User: The target is a bacterial copper-binding protein, or possibly one domain of it: MGPAAAADAPKAATLTVAIDGTAFQPAMLTVKAGDSVTWVNKDPFPHTVTSAAGGFDSREIAPGKSWKYTAAKKGEFTYVCIFHPTMSATLKVE

The starting binder is this nanobody: EVQVVESGGGLVQPGGSLRLSCAASGFGSGSYIVSIGWYRQAPGNQHERVAIIVRGGKTMYPDSVKGRFTISRDNAKNTGYLQMNSLKSEDTAVYYCATLILTSGGDFYTYWGQGTQVTVSS

Computed backbone of the complex, before any changes:
């Protein structure tokens, strides 16, 4: 009790992946379960963040927009942009 | 073994037309093509994306080819097509097909063809 009860609980981290130059940057990101990841589309084209195994799909992220995902399921998940066959990356959730 | 084979390239006059094909084969049952992309590269340049089609039919083109090129796909044949009309000398390049395949296990793989030359010259 006391001052310790007013101390902030540990906050889940929010990490950023840039979508720039038709690429995910970084291409490998490790987070802890409960963390959030924000993908920011810096390209002039729409993109997606899509993983069948990871069970996540941003749908279209328009130019200049972003998508936030809270990583609850532990694992290592390859994701892609379904609009661009050249784009893939990995999200590892520990 | 997965194979992606382009065909339909050649020499054509300015203002002419060509139709490229991209046939994918050799992936297992339960796998399917999520998207097909056409890319081109002229000597000394980086790859330029010229057309994308996803399985649901959505297409995307850069301004340099919009209105002149049309991508389509036949999902039953695992084949994509690029109809190129009103060709210009600046369209001269090697054209590559890339296929994004989703396996039944939830993995994505990209396969590239070897390229087909398109030359637009009078």
């Amino acid at each position: 009790m006391g001052p310790a009860a007013a101390a902030d609980a540990p906050k889940a981290a929010t990490l950023t992946v840039a979508i720039d130059g038709t690429a995910f940057q970084p291409a490998m990101l490790t987070v802890k379960a409960g963390d959030s990841v924000t993908w920011v589309n810096k390209d002039p084209f729409p993109h997606t963040v899509t993983s069948a195994a990871g069970g996540f799909d941003s749908r279209e992220i328009a130019p200049g927009k972003s998508w936030k995902y809270t990583a609850a399921k532990k694992g290592e998940f390859t994701y892609v942009c379904i609009f661009h066959p050249t784009m893939s990356a990995t999200l590892k959730v520990e | 073994e997965v194979q992606v084979v382009e065909s339909g390239g050649g020499l054509v006059q300015p203002g002419g037309s060509l139709r490229l094909s991209c046939a994918a084969s050799g992936f297992g049952s339960g796998s399917y093509i999520v998207s097909i992309g056409w890319y081109r590269q002229a000597p000394g340049n980086q790859h330029e994306r010229v057309a994308i089609i996803v399985r649901g039919g959505k297409t995307m083109y850069p301004d340099s080819v919009k209105g002149r090129f049309t991508i389509s796909r036949d999902n039953a044949k695992n084949t994509g097509y690029l109809q190129m009309n009103s060709l210009k000398s600046e369209d001269t390049a090697v054209y590559y097909c890339a296929t994004l395949i989703l396996t039944s296990g939830g993995d994505f793989y990209t396969y590239w063809g070897q390229g087909t030359q398109v030359t637009v010259s009078s």

Where do they meet?

Reply: Mainly at the target's loop from Ile82 to Thr86, with Val80 on the adjoining strand and Pro46, Ala52 and Glu60 nearby. The nanobody covers this largely hydrophobic patch with its three CDR loops and several framework residues. Numbering is sequential along each chain, not by an antibody scheme. Every structure and binding outcome here is a computational prediction, not a measurement.

User: What does F108L, in CDR3, do?

Reply: It is predicted to be strongly deleterious. The binder's Phe108 rests against the target's Val80, and with leucine the nanobody cannot be placed reliably. Leucine is also hydrophobic, so the ring's reach or flat face probably matters. The starting design remains the template, the best so far, on which each step builds.

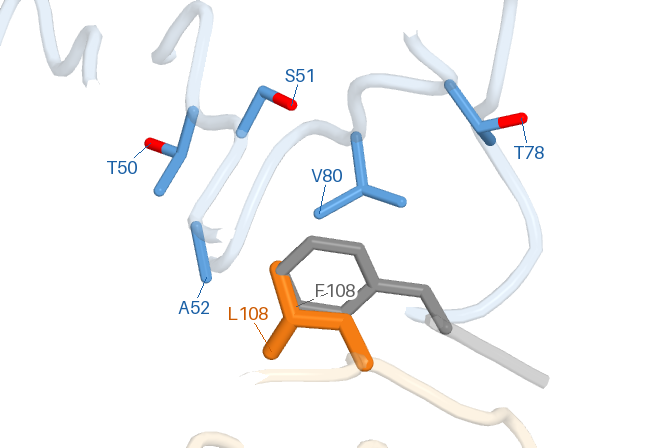
F108L is shown near the target's Thr50, Ala52 and Val80, with the old side chain gray, the new one orange and target residues blue. Dashes in these pictures mark polar contacts in a single prediction; some don't hold up in repeat predictions, and the text doesn't count them.

User: And T110L, in the same loop?

Reply: That is predicted to be neutral. The binder's Thr110 touches the target's Pro85 and hydrogen-bonds to its backbone. Leucine gives up the bond but contacts both Pro85 and Thr86, while the binder's Ile52 also reaches Pro85. The added packing may offset the lost bond. The template keeps threonine.

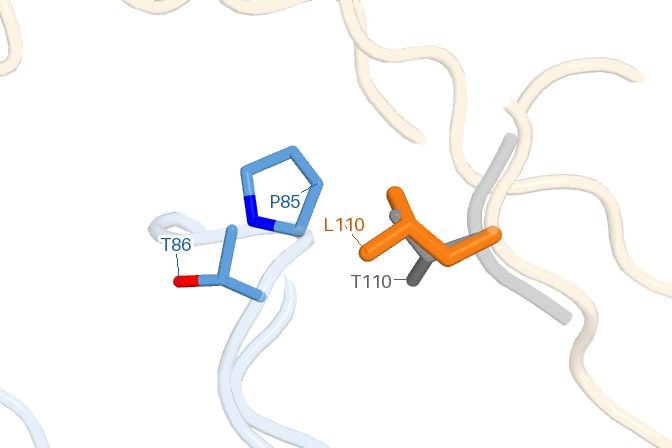
T110L is shown beside the target's Pro85 and Thr86.

User: What about V34Y in CDR1?

Reply: The modelled interaction gets weaker. The binder's Val34 makes a compact hydrophobic contact with the target's Ile82, whereas tyrosine yields no dependable complex. The larger ring may not fit, and valine stays.

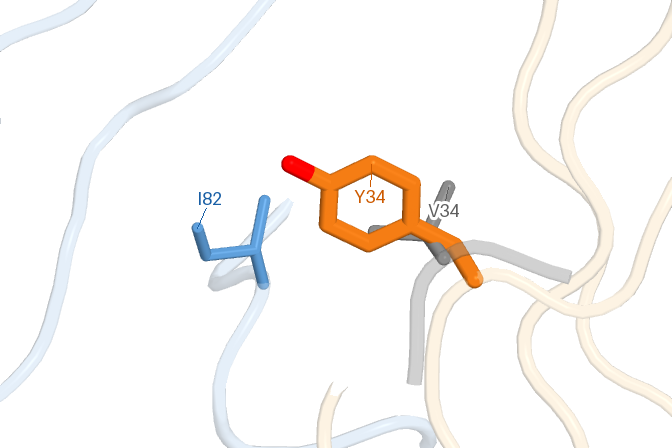
V34Y is shown next to the target's Ile82.

User: How does V54Y in CDR2 fare?

Reply: It is predicted to be beneficial, and becomes the template. Like valine, tyrosine lies against the target's Ile82 and Phe83, but its ring plausibly offers them a broader surface. Nearby contacts shift too: the binder's Ser35 gains Phe83, Ile52 moves from Phe83 to the target's His84, and Met60 also gains His84. The binder's Leu102 loses the target's Ala52.

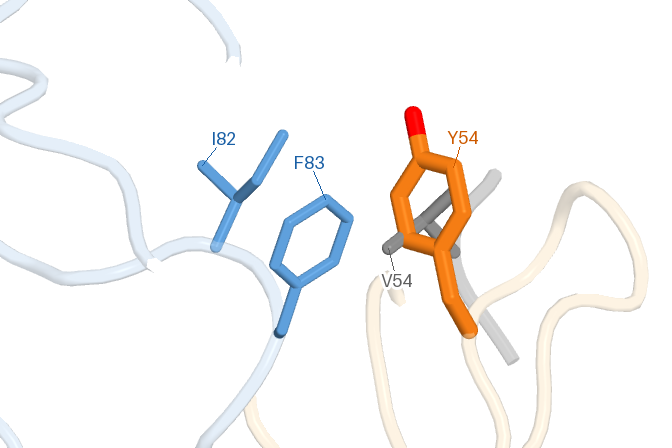
V54Y is shown with the target's Ile82 and Phe83.

User: What happens with Y54L?

Reply: The modelled interaction gets much weaker. Tyrosine's contacts with the target's Ile82 and Phe83 give way to an uncertain placement of the whole binder. Since the smaller valine is tolerated, lost bulk alone cannot explain this; leucine's branching may suit the surface poorly. Tyr54 stays.

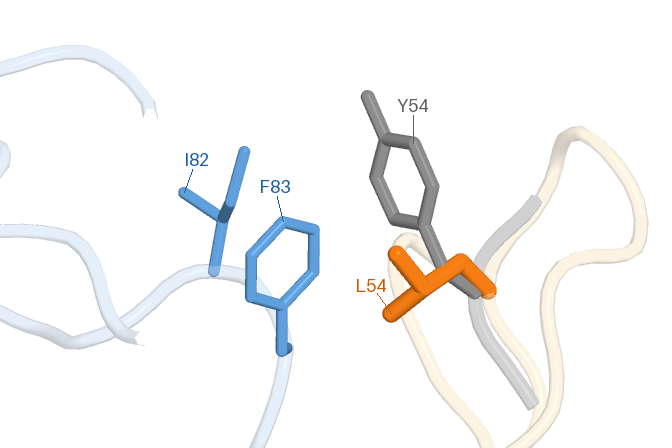
Y54L is laid onto the template's pose beside the target's Ile82 and Phe83.

User: What about M60W+T110F, spanning CDR2 and CDR3?

Reply: The pair is predicted to be strongly deleterious and is dropped. In the template, Met60 nestles against the target's Phe45, Pro46, Phe83 and His84, and Thr110 bonds to the Pro85 backbone. With both aromatic replacements, no reliable arrangement emerges. Crowding is plausible, but neither substitution can be blamed individually.

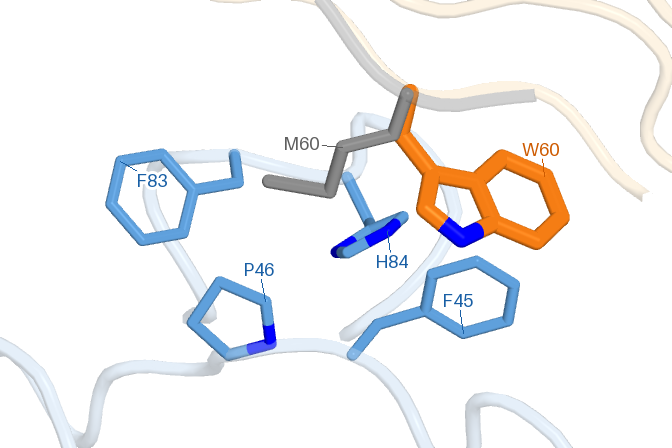
M60W is laid onto the template's pose among the target's Phe45, Pro46, Phe83 and His84.

User: And M60R alone?

Reply: The modelled interaction becomes far weaker, so methionine stays. Arginine is similarly flexible, but brings a charge to where methionine meets the target's cluster of rings, and the complex is no longer well defined. That mostly nonpolar surface probably compensates poorly for burying a charge.

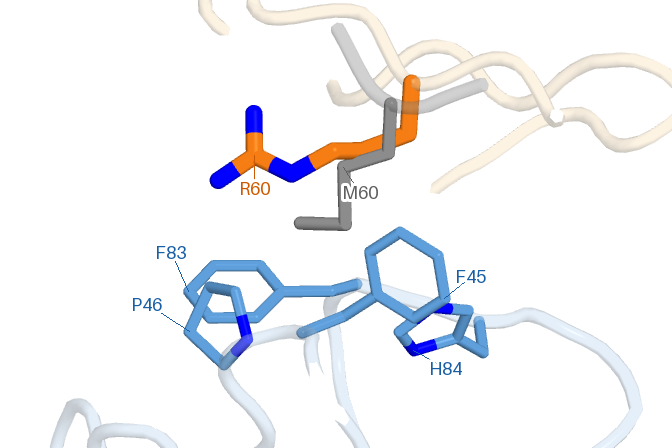
M60R is shown with the target's Phe45, Pro46, Phe83 and His84.

User: What does Y54V+G106L do?

Reply: This step is predicted to be neutral. Val54 keeps the target's Phe83 but loses Ile82. In CDR3, Gly106 only grazes the target's Ala52, whereas leucine contacts Ala52 and Ala53. The binder's Ile52 and Phe108 also gain contacts, while Ser35, Met60 and Leu100 lose some. New packing at 106 may make up for removing tyrosine, but the template is unchanged.

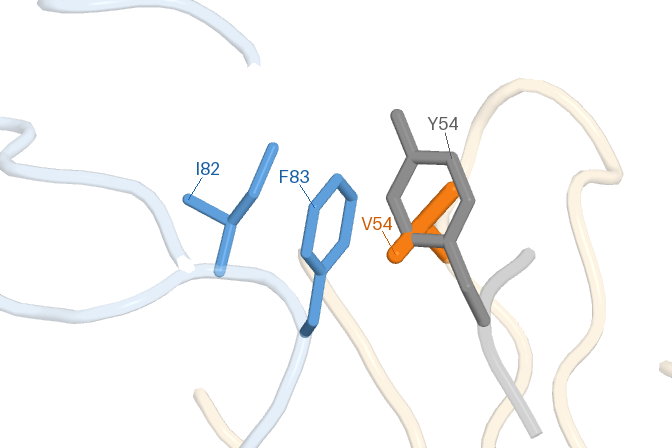
Y54V is shown against the target's Ile82 and Phe83.

User: How about V34W?

Reply: It is predicted to be strongly deleterious. Valine's contact with the target's Ile82 is replaced by no trustworthy fit at all. Tryptophan is larger than tyrosine and fares worse, which suggests limited room here. Val34 is retained.

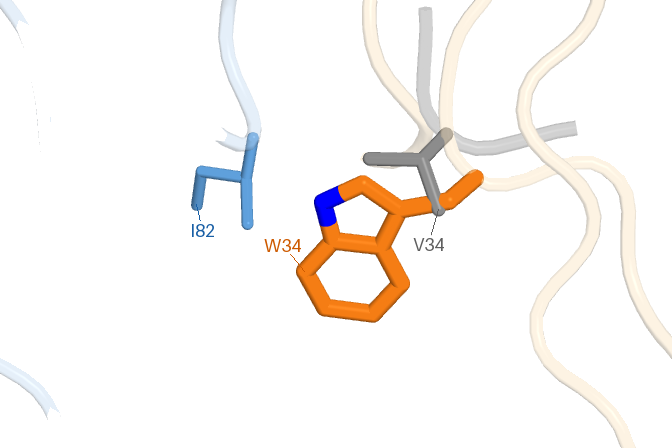
V34W is shown beside the target's Ile82.

User: What comes of K58R+L102F, in CDR2 and CDR3?

Reply: The modelled interaction gets stronger, and both substitutions enter the template. Arg58 preserves lysine's salt bridge to the target's Glu60, though it loses the contact with Phe83. Phe102 just brushes the target's Ala52, where leucine has no consistent contact. These small differences do not explain the gain or show which substitution supplies it.

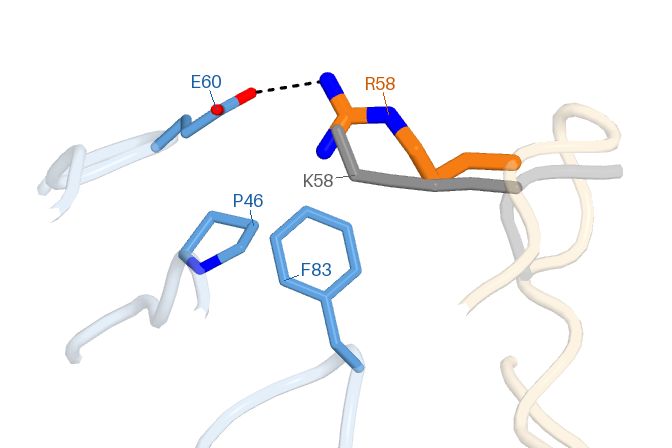
K58R is shown with the target's Pro46, Glu60 and Phe83.

User: And I52D in CDR2?

Reply: It is predicted to be beneficial and is carried forward. Both isoleucine and aspartate sit against the target's His84, so the partner is unchanged. A short, negatively charged side chain may complement histidine's polar ring better than a hydrocarbon does. That is an inference, as no hydrogen bond or salt bridge appears between them.

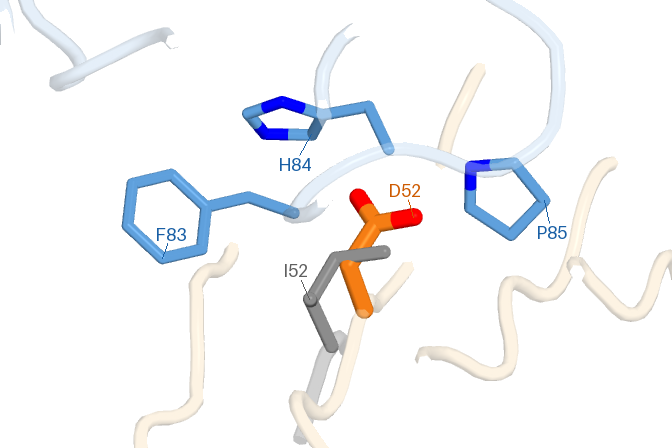
I52D is shown near the target's Phe83, His84 and Pro85.

User: What does Y54A do?

Reply: The modelled interaction weakens. Alanine still touches the target's Phe83 but no longer reaches Ile82, consistent with tyrosine's ring being useful for covering both. The template keeps Tyr54.

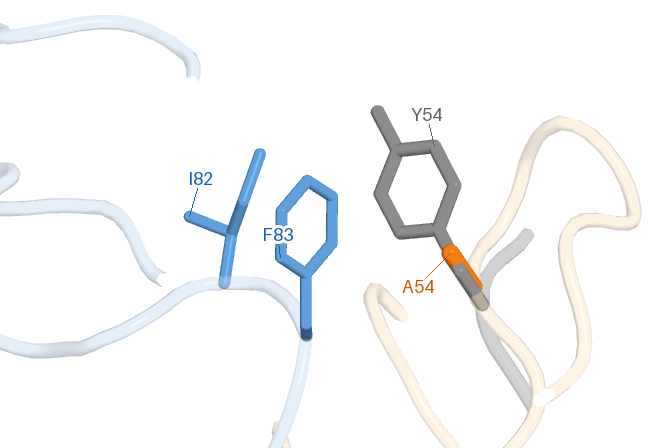
Y54A is shown with the target's Ile82 and Phe83.

User: What about I36L+R58K?

Reply: Together they are predicted to be neutral, and neither is adopted. At position 36 in CDR1, either side chain only skims the target's Pro85. Lys58 maintains the salt bridge to the target's Glu60 and regains Phe83. Either positive residue seems workable, though the paired change leaves their separate effects unknown.

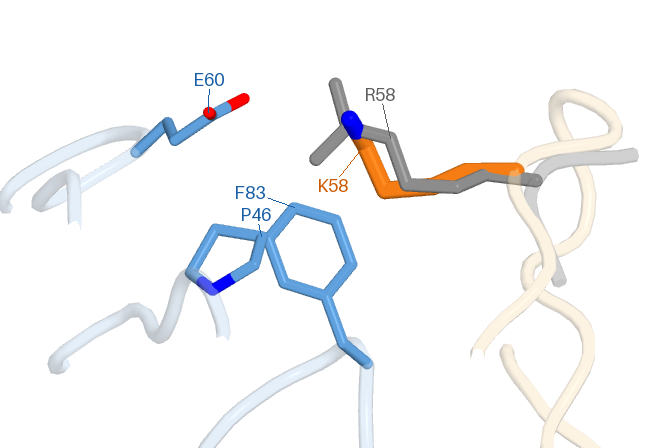
R58K is shown near the target's Pro46, Glu60 and Phe83.

User: How does G37V+L100W, in CDR1 and CDR3, turn out?

Reply: The modelled interaction gets much weaker, leaving the template as it is. The binder's Gly37 lies at the edge of the target's Pro85, while Leu100 contacts Val80, Ile82 and Pro85. Enlarging both leaves the nanobody without a credible placement. Either or both could obstruct the target loop's close approach.

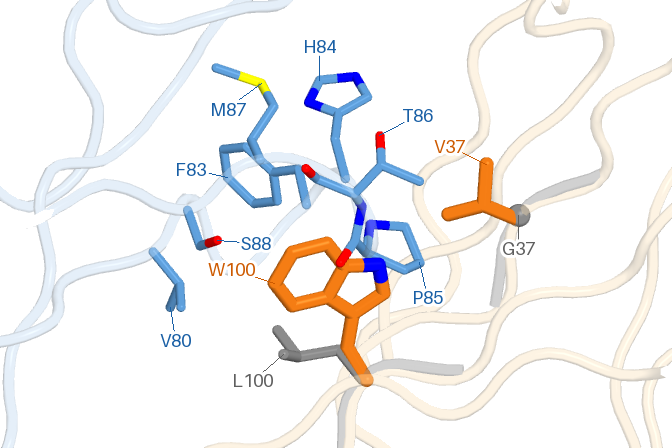
G37V+L100W is laid onto the template's pose near the target's Val80, Phe83, His84, Pro85 and Thr86.

User: And S35N in CDR1?

Reply: That is predicted to be strongly deleterious, so serine stays. Ser35 hydrogen-bonds to the backbone of the target's Ile82 and fits against Phe83 and Pro85. Asparagine can also form hydrogen bonds, yet gives no convincing complex. Its longer side chain probably cannot reproduce that close geometry.

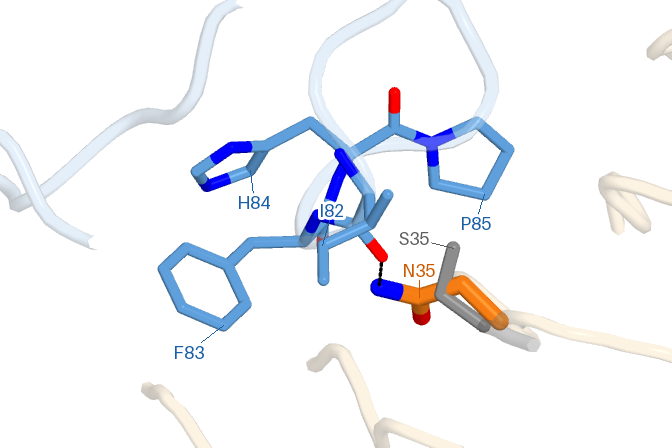
S35N is shown with the target's Ile82, Phe83, His84 and Pro85.

User: What about S35K?

Reply: The modelled interaction is again far weaker, and Ser35 is kept. Lysine replaces the small hydroxyl bonded to the target's Ile82 backbone with a long, charged chain, and the binder's position becomes uncertain. As with asparagine, lack of space is a likely cause.

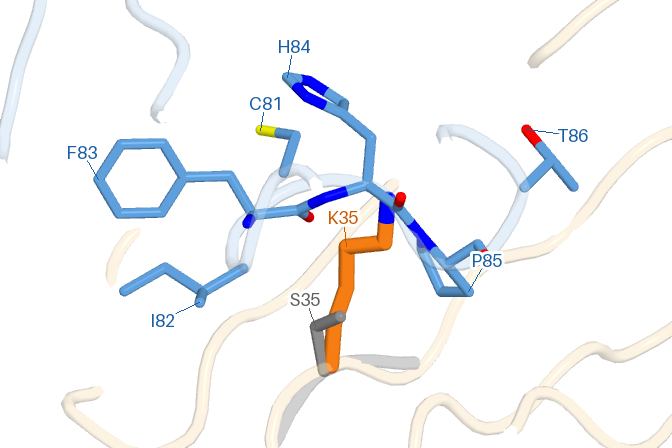
S35K is laid onto the template's pose along the target's loop from Cys81 to Thr86.

User: Which design comes out best overall?

Reply: The one carrying I52D+V54Y+K58R+L102F. Its modelled interaction is much stronger than the starting design's, and its interface is predicted with confidence. Its sequence is: EVQVVESGGGLVQPGGSLRLSCAASGFGSGSYIVSIGWYRQAPGNQHERVADIYRGGRTMYPDSVKGRFTISRDNAKNTGYLQMNSLKSEDTAVYYCATLIFTSGGDFYTYWGQGTQVTVSS

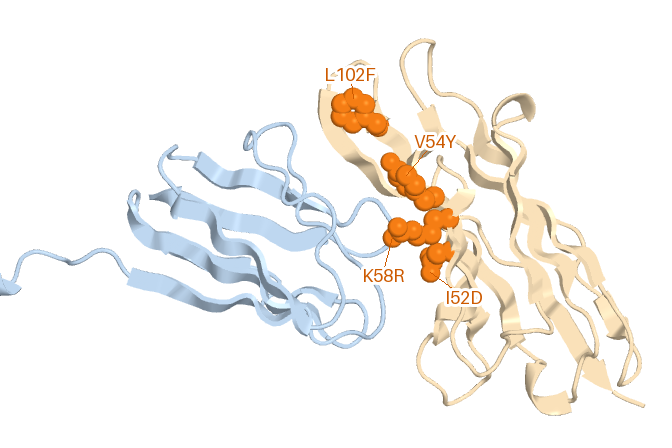
The whole final complex is shown with the target pale blue, the binder pale orange and the side chains changed from the start as orange spheres.

User: What does this target want from a binder?

Reply: The predictions favor a close fit around the target's Ile82 to Thr86 loop. On the binder, that means compact Val34 against Ile82, small Ser35 bonding to its backbone, and aromatic Tyr54 across Ile82 and Phe83. Flexible, nonpolar Met60 suits the target's cluster of rings, while Leu100 and aromatic Phe108 cover the area around its Val80.

Charge is favored in particular places: the binder's Asp52 beside the target's His84, and a positive residue at 58 facing Glu60. Phe102 accompanies Arg58, with its own contribution unresolved. Position 110 accepts threonine or leucine against the target's Pro85. In the framework, Tyr39 and Trp112 meet the target's Thr86 and Arg49 meets His84, though no step varies them.

The predictions disfavor large rings at 34, longer side chains at 35, leucine or alanine at 54, arginine at 60 and leucine at 108, along with paired increases in bulk at 37 and 100 or at 60 and 110.